# An antibody Fv against a Xanthobacter 2Fe-2S protein

The surface this binder covers, on a 2Fe-2S iron-sulfur cluster-binding protein from Xanthobacter, is mostly loop. It takes in an N-terminal turn and nearby strands, an alanine-rich loop, and a C-terminal tail rich in proline and glycine. All structures and binding outcomes here come from computation, and none from an assay.

Target sequence: MARFTVETRSGDRQEVSGRDGASLLKAIRKGGIEELTAQCGGGCACATCHVFVTFPAGLAAPQISPGESRMLATSAARSLASRLACQLKLEPAMEGMVVVIAPGEPGSF

Starting binder: VH: QVQLKESGPGLVAPSQSLSITCTVSGFSLTSYAVHWVRQPPGKGLEWLGVIYYKGNTRYNSALMSRLSINRDNSKSQVFLKLNSLQTDDTAIYYCARGGYGGSRYFDYWGQGTLVTVSA VL: DIQMTQSPASLSASVGETVTITCRASENIIDFLAWYQHKQGKSPQLLVYNMIRLAEGVPSRFSGSGSGTQFSLKINSLQPEDFGSYYCQHYFDPPYTFGGGTKLEIK

The predicted pose of the binder on its target:
Amino acid sequence: MARFTVETRSGDRQEVSGRDGASLLKAIRKGGIEELTAQCGGGCACATCHVFVTFPAGLAAPQISPGESRMLATSAARSLASRLACQLKLEPAMEGMVVVIAPGEPGSF
Amino acid sequence: QVQLKESGPGLVAPSQSLSITCTVSGFSLTSYAVHWVRQPPGKGLEWLGVIYYKGNTRYNSALMSRLSINRDNSKSQVFLKLNSLQTDDTAIYYCARGGYGGSRYFDYWGQGTLVTVSA
Amino acid sequence: DIQMTQSPASLSASVGETVTITCRASENIIDFLAWYQHKQGKSPQLLVYNMIRLAEGVPSRFSGSGSGTQFSLKINSLQPEDFGSYYCQHYFDPPYTFGGGTKLEIK
């Protein structure tokens, strides 16, 4: 179980929790945050589940696969903190991380 | 095509309130955040606050007791109000658009409006 | 609040020279750092965001670099239009504070 903070595109922050091994995407959506989508269904074939993750001090960021890196490269908002939420599996060491939902497409509401 | 333009009073007396209007075009206030920044004469830029696409606000803690930001989406206008003015509130005031969606860096800025606080 | 310390405060250089402006954050801000150019009488303009990414239309002679708390803006082969003021800004957490600015003047 990890508890973490999610910041939405409107700047609101809320606490979300998820079981070990669950995807970050699934945990965020189960927490009621619907603005984070995955048009490809979490199959790492799109960048719509793009988030920025600040991991807790001392935790090395989990490795980004070539497929995740390729999808993230399509985003003009890409940062060193960028992850696809569908590709990140929760673990206890992620307790207290901060997740910021990356910018959406203009006019997408 | 994206434009922001500030309109303010120019000269204001101390202890009164400042009101500045930012008129935007080329984007919707319901899709982008608008930030306020000021630059006192001979000094650097100071972030004042933001109104997000849903209408919620956040302010610089140094000013939050005197500062409010509101908007009228139908007129494409954002309003800055600063109460209890002092001479060190003299500055050029800018509004700026946050980047795509909720980005917190500013891709388009207004031209700025000088406000002088003087007796 | 996160403080941004920018140096130098002013810098004189000739056309064709290369200059570097630095910015230090009081806390780790990852790469949530932007650089703006501000010429007198004009609006500030975004140059770099997310530490290294050039804004649309910005010449490739501008480049950003850094890590966590230490950041640089490099301008290669200065052109006459590059003289003016430069500001760094973080956007990790509010308030989104700016550095004190660097005034770049022609020698």

Binder residues carry H: or L: for the heavy or light chain, and target residues have no prefix. Numbering is sequential along each chain, not by an antibody scheme. Each mutant is made from, and compared with, the best design so far.

## Around the rim of the site

Following H:Tyr32 to Phe, H:Tyr52 to Leu and L:Asp31 to Asn, the binder is predicted to bind far more weakly. Originally, H:Tyr32 in CDR-H1 rests on Pro106, H:Tyr52 in CDR-H2 covers Ser10 and Gly11, and L:Asp31 in CDR-L1 hydrogen-bonds to Ser79 and the Leu80 backbone. The mutant cannot be placed reliably, so we cannot tell which contact fails.

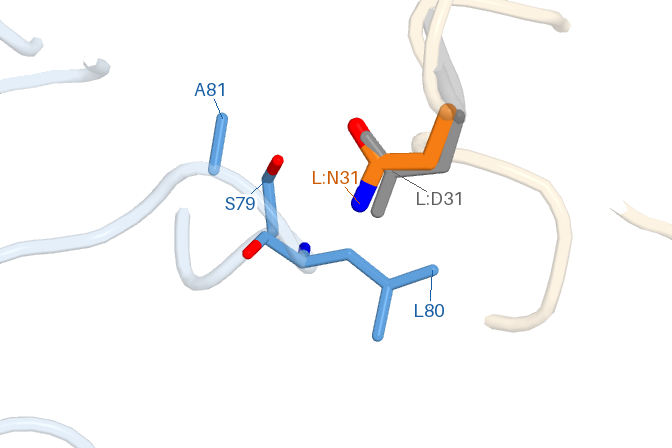
L:Asp31 to Asn, overlaid on the earlier pose near Ser79, Leu80 and Ala81, with the old side chain gray, the new one orange and target residues blue. The close-ups each come from a single predicted structure, whose polar contacts are dashed; the text counts only contacts that most of the models share.

For H:Tyr32 to Arg, with H:Gly99 to Tyr and H:Tyr100 to Ala in CDR-H3, the computed verdict is an improved binder. Both original tyrosines lie against Pro106. Afterwards, H:Ala100 only grazes Pro103, while H:Arg32 and H:Tyr99 make no lasting contact. The contacts do not explain the gain, but all three substitutions are carried forward.

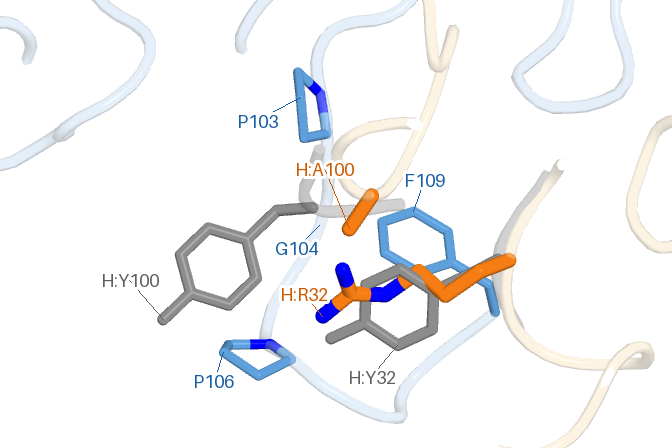
H:Tyr100 to Ala and H:Tyr32 to Arg, with Pro103, Gly104, Pro106 and Phe109.

With H:Thr30 to Ser, L:Tyr49 to Gln and L:Phe92 to Tyr, the complex is predicted to form less readily. Neither residue at H:30, in CDR-H1, engages the target. The framework residue L:Tyr49 hydrogen-bonds to the Ala76 backbone, which glutamine only brushes, and L:Asn50 switches from the Ala77 and Arg78 backbone to that of Ala76. In CDR-L3, L:92 loosens its contact with Thr54. Either region could account for the loss.

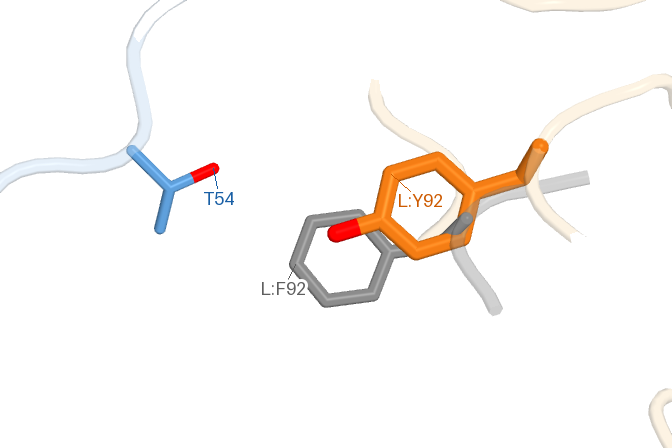
L:Phe92 to Tyr, beside Thr54.

For H:Lys54 to Leu, H:Asn56 to His and L:Met51 to Ile, the predicted result is a large loss. Beforehand, in CDR-H2, H:Lys54 leans on Ser10 and H:Asn56 hydrogen-bonds to Asp12 and the Ser10 backbone. L:Met51 in CDR-L2 skims Leu80. Histidine may fit poorly where the small amide sits, but the mutant has no trustworthy placement to check.

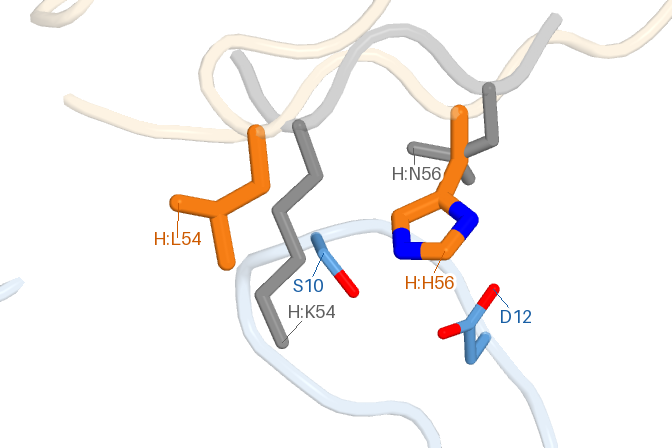
H:Asn56 to His and H:Lys54 to Leu, with Ser10 and Asp12.

## The C-terminal tail and the alanine-rich loop

Modelled with the target, the H:Ser103 to Ala mutant appears to be a stronger binder. This CDR-H3 serine has no steady partner, whereas alanine settles against the target's Pro103. L:Arg53 also gains a hydrogen bond to the Ser75 backbone. A methyl group probably suits the nonpolar proline ring better than a hydroxyl does, and the alanine is kept.

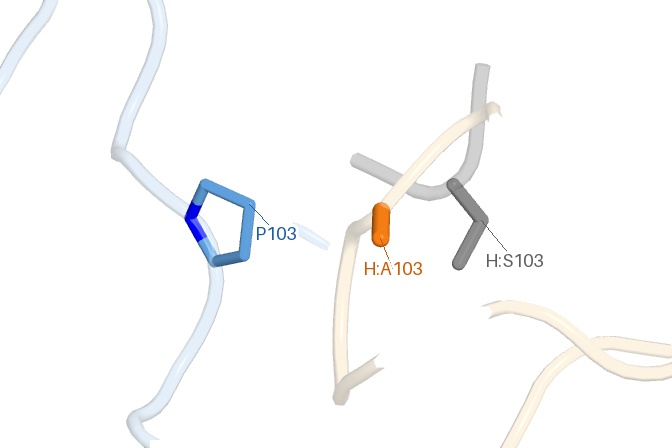
H:Ser103 to Ala, beside the target's Pro103.

If L:Tyr49 to Pro is introduced, the target is expected to find the binder a much looser partner. The hydrogen bond to Ala76 disappears, and L:Asn50 shifts from Ala77 to Ala76. CDR-H3 also loses its contact with Pro106 and its backbone hydrogen bond to Gly104. Proline has neither tyrosine's reach nor its hydroxyl, and the disturbance seems to spread across both chains.

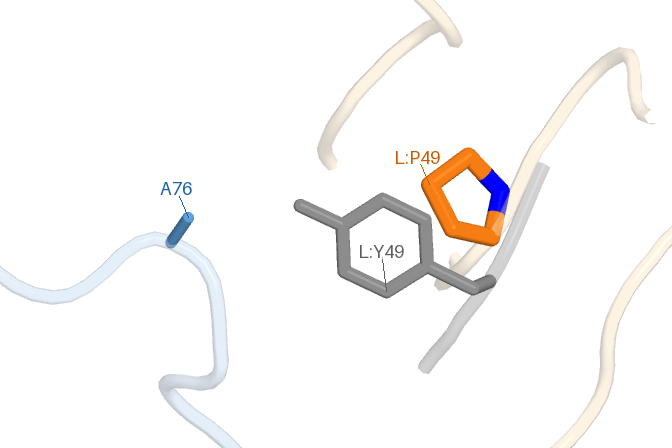
L:Tyr49 to Pro, near Ala76.

Following L:Ile30 to Arg, predicted binding is far weaker. This CDR-L1 isoleucine makes a nonpolar contact with Ala81, and with arginine there is no dependable model of the complex. A long, charged side chain plausibly fits badly against such a small hydrophobic patch.

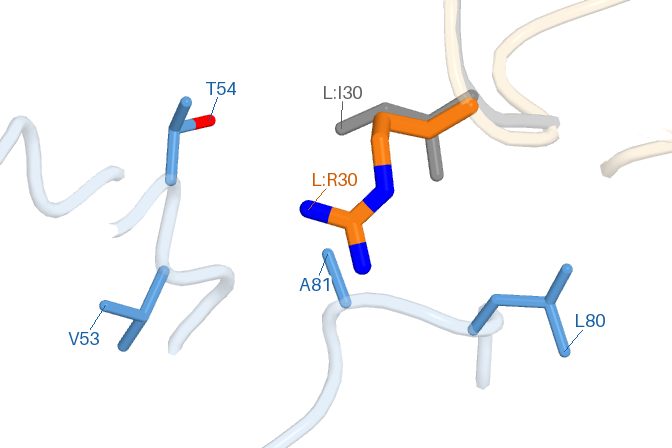
L:Ile30 to Arg, with Val53, Thr54, Leu80 and Ala81.

For H:Gly101 to Asp, the computed verdict is a better binder. The backbone hydrogen bond from this CDR-H3 position to Gly104 survives, and the new carboxylate forms a salt bridge with Arg9. Meanwhile L:Arg53 leaves Ser75 and Ala76 for the Arg78 backbone, despite approaching a like charge. Adding a charge pair while preserving the backbone bond is the likely benefit, and the aspartate stays.

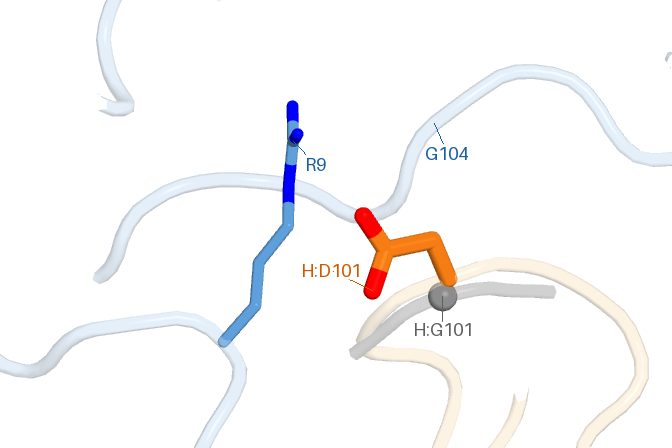
H:Gly101 to Asp, with Arg9 and Gly104.

Upon H:Ala100 to Leu, H:Ala103 to Gly and L:Tyr49 to Asp, the complex is predicted to form much less readily. H:Ala100 by now touches Pro106, and leucine extends that contact to Ala76, Pro103 and Glu105. However, H:Gly103 gives up Pro103, L:Asp49 gives up Ala76, and H:Tyr99 loses a contact it has acquired with Pro106. Broader contact at one position need not improve the whole interface.

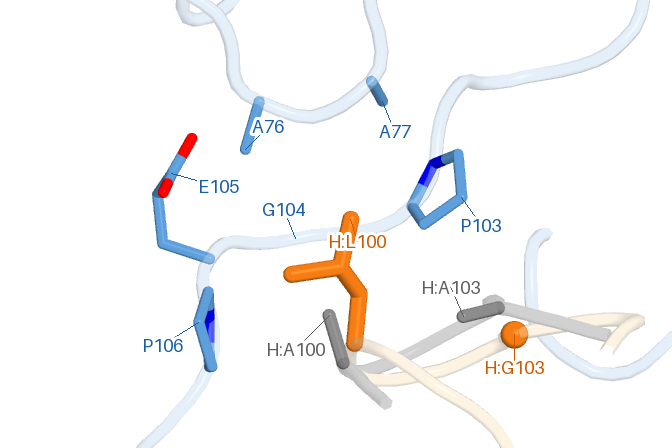
H:Ala100 to Leu and H:Ala103 to Gly, with Ala76, Ala77 and the tail from Pro103 to Pro106.

When H:Ala100 to Leu is examined alone, the predicted result is a large loss. Leucine reaches Ala76, Ala77 and Pro103 but leaves Pro106, as does H:Tyr99, while L:Arg53 moves from Arg78 to Ala76. Bulk here probably unsettles the fit of the tail, which agrees with the earlier gain in a mutant replacing tyrosine with alanine.

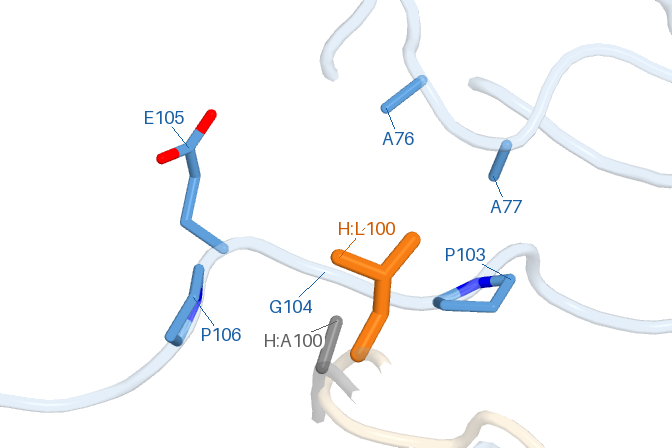
H:Ala100 to Leu alone, with Ala76, Ala77 and the tail from Pro103 to Pro106.

The L:Tyr49 to Glu mutant appears in the model to be a far weaker binder. Glutamate just reaches Ala76, and a protonated donor like tyrosine's hydroxyl is what a backbone carbonyl needs. That hydrogen bond is lost, along with the one from L:Asn50 to Ala77. H:Ala103 also leaves Pro103, and H:Asp101 now bonds to Gly104 through its side chain in place of its backbone.

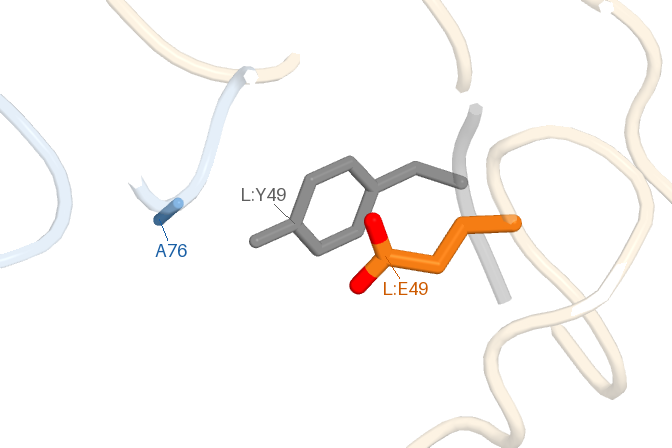
L:Tyr49 to Glu, near Ala76.

## CDR-H2 and the N-terminal turn

If H:Asn56 to Arg is introduced, the target is expected to find the binder an essentially unchanged partner. A hydrogen bond to the Ser10 backbone gives way to contact with Gly11 and a salt bridge with Asp12. The exchange seems to be an even one, and asparagine remains.

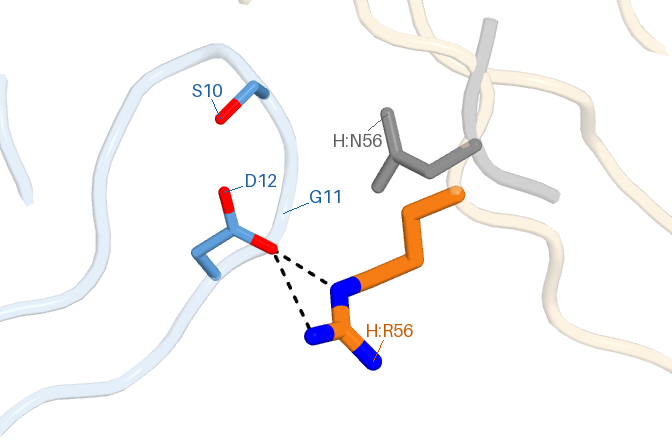
H:Asn56 to Arg, with Ser10, Gly11 and Asp12.

Following H:Tyr53 to Thr, L:Phe92 to His and L:Pro94 to Ile, the binder is predicted to bind more strongly. H:Tyr53 lies over Arg9 and Ser10 and hydrogen-bonds to Glu35, whereas threonine only skims Ser10. H:Lys54 also leaves Ser10, and neither CDR-L3 position holds the target before or after. The contacts offer no explanation, and the three substitutions go forward together.

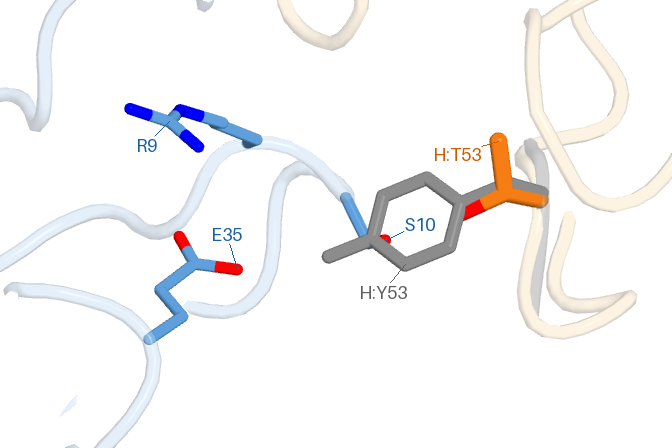
H:Tyr53 to Thr, with Arg9, Ser10 and Glu35.

## CDR-L2 and its framework neighbor

For L:Tyr49 to Thr, the computed verdict is an impaired binder. Tyrosine both rests against Ala76 and hydrogen-bonds to its backbone, and threonine does neither. L:Arg53 moves from Arg78 to Ala76 without making up the loss. Threonine has a hydroxyl too, so the inference is that it must be held far enough out to reach the loop.

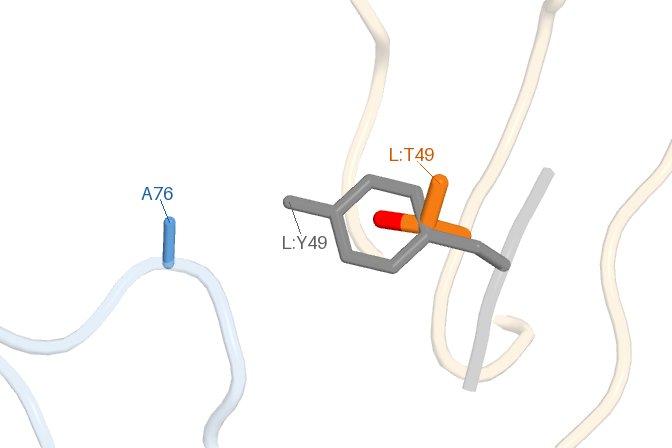
L:Tyr49 to Thr, near Ala76.

Upon L:Arg53 to Asn, the complex is predicted to form about as readily. Arginine lies along Arg78 and hydrogen-bonds to its backbone, while asparagine bonds to the backbone of both Ala76 and Arg78. Backbone hydrogen bonding therefore seems to matter more here than positive charge. With no gain, arginine stays.

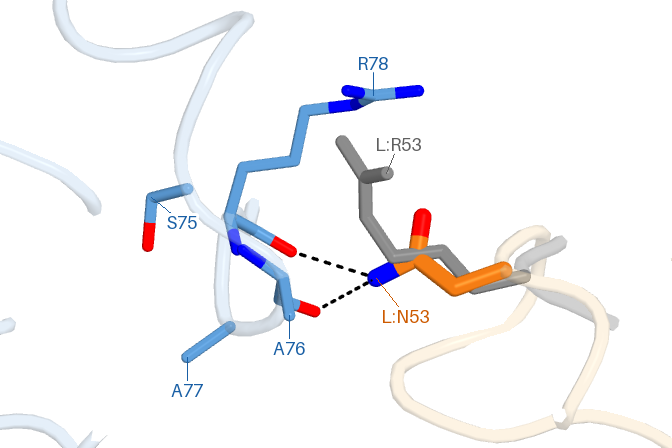
L:Arg53 to Asn, with the loop from Ser75 to Arg78.

## Across both chains

For H:Arg32 to Tyr, H:Asp101 to Asn and L:Arg53 to Lys, the predicted result is a large loss. H:Arg32 now hydrogen-bonds to the Pro106 and Ser108 backbone, while tyrosine bonds to Gly107 and touches Phe109. H:Ala100 also leaves Pro106. H:Asn101 keeps aspartate's contacts with Arg9 and Gly104 but lacks its charge, and L:Lys53 rests on Ala76 without the bond to Arg78. Any of these could contribute.

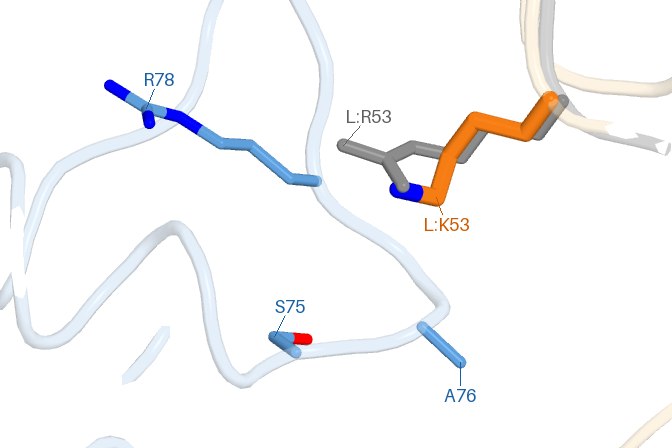
L:Arg53 to Lys, with Ser75, Ala76 and Arg78.

The mutant with H:Tyr99 to Gly, H:Ala103 to Tyr and L:Ile30 to Phe is modelled as a much weaker binder. The new rings touch more: H:Tyr103 adds Ala77 to Pro103, and L:Phe30 adds Thr54 and Leu80 to Ala81. Yet H:Gly99 abandons Pro106, H:Arg32 loses its bonds to the tail, and H:Arg58 loses its bond to Gly11. Crowding and a looser hold on the tail are both plausible causes.

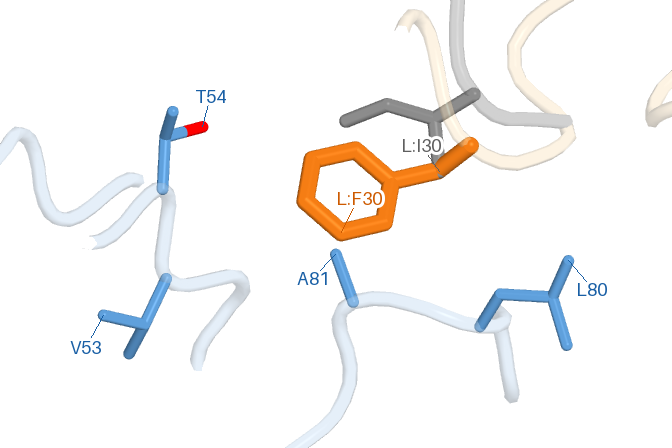
L:Ile30 to Phe, with Val53, Thr54, Leu80 and Ala81.

If H:Arg58 to Gln is introduced in CDR-H2, the target is expected to find the binder about as tight a partner. Both side chains hydrogen-bond to the Gly11 backbone, so a neutral donor seems sufficient. New bonds from H:Arg104 to the Thr8 and Arg9 backbone bring no evident gain, and the substitution is not kept.

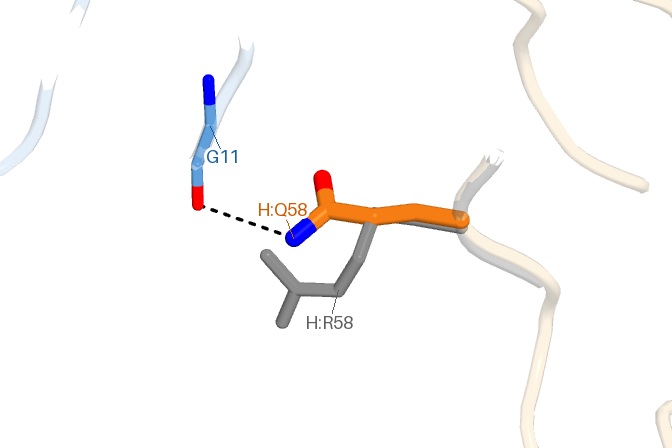
H:Arg58 to Gln, beside Gly11.

## The whole interface

The best design overall carries H:Arg32, H:Thr53, H:Tyr99, H:Ala100, H:Asp101, H:Ala103, L:His92 and L:Ile94. It is predicted to bind far better than the starting binder, with a confidently modelled interface.

Final sequence: VH: QVQLKESGPGLVAPSQSLSITCTVSGFSLTSRAVHWVRQPPGKGLEWLGVIYTKGNTRYNSALMSRLSINRDNSKSQVFLKLNSLQTDDTAIYYCARGYADGARYFDYWGQGTLVTVSA VL: DIQMTQSPASLSASVGETVTITCRASENIIDFLAWYQHKQGKSPQLLVYNMIRLAEGVPSRFSGSGSGTQFSLKINSLQPEDFGSYYCQHYHDIPYTFGGGTKLEIK

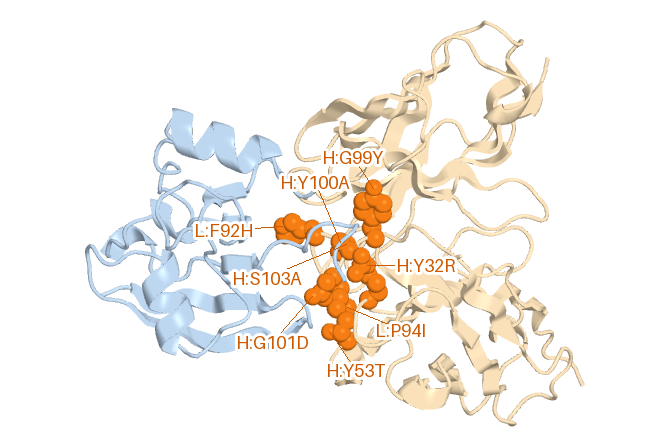
The final complex, with the target pale blue, the binder pale orange and side chains that differ from the start as orange spheres.

Along the tail, the predictions favor small nonpolar side chains: alanine at H:100 against Pro106 and at H:103 against Pro103. Aspartate at H:101 complements Arg9 while keeping the backbone bond to Gly104. H:Arg32 and H:Tyr99 also hold the tail, although neither is tested alone.

At the alanine-rich loop, they favor tyrosine at L:49 to reach Ala76, a backbone hydrogen-bond donor such as arginine or asparagine at L:53, and hydrophobic isoleucine at L:30. At the N-terminal turn, polar side chains suit, with asparagine or arginine at H:56 and arginine or glutamine at H:58.

The remaining contacts are retained without an individual test: H:Tyr52 over Ser10 and Gly11, H:Arg104 paired with Glu7, L:Asp31 at Ser79 and Leu80, L:Phe32 against Phe52, and L:Asn50 at Ala77 and Arg78.

The predictions argue against replacing L:Tyr49, adding bulk at H:100 or putting arginine at L:30. They also caution against larger side chains that gain contacts at the expense of the hold on Pro106 and the target's exposed backbone.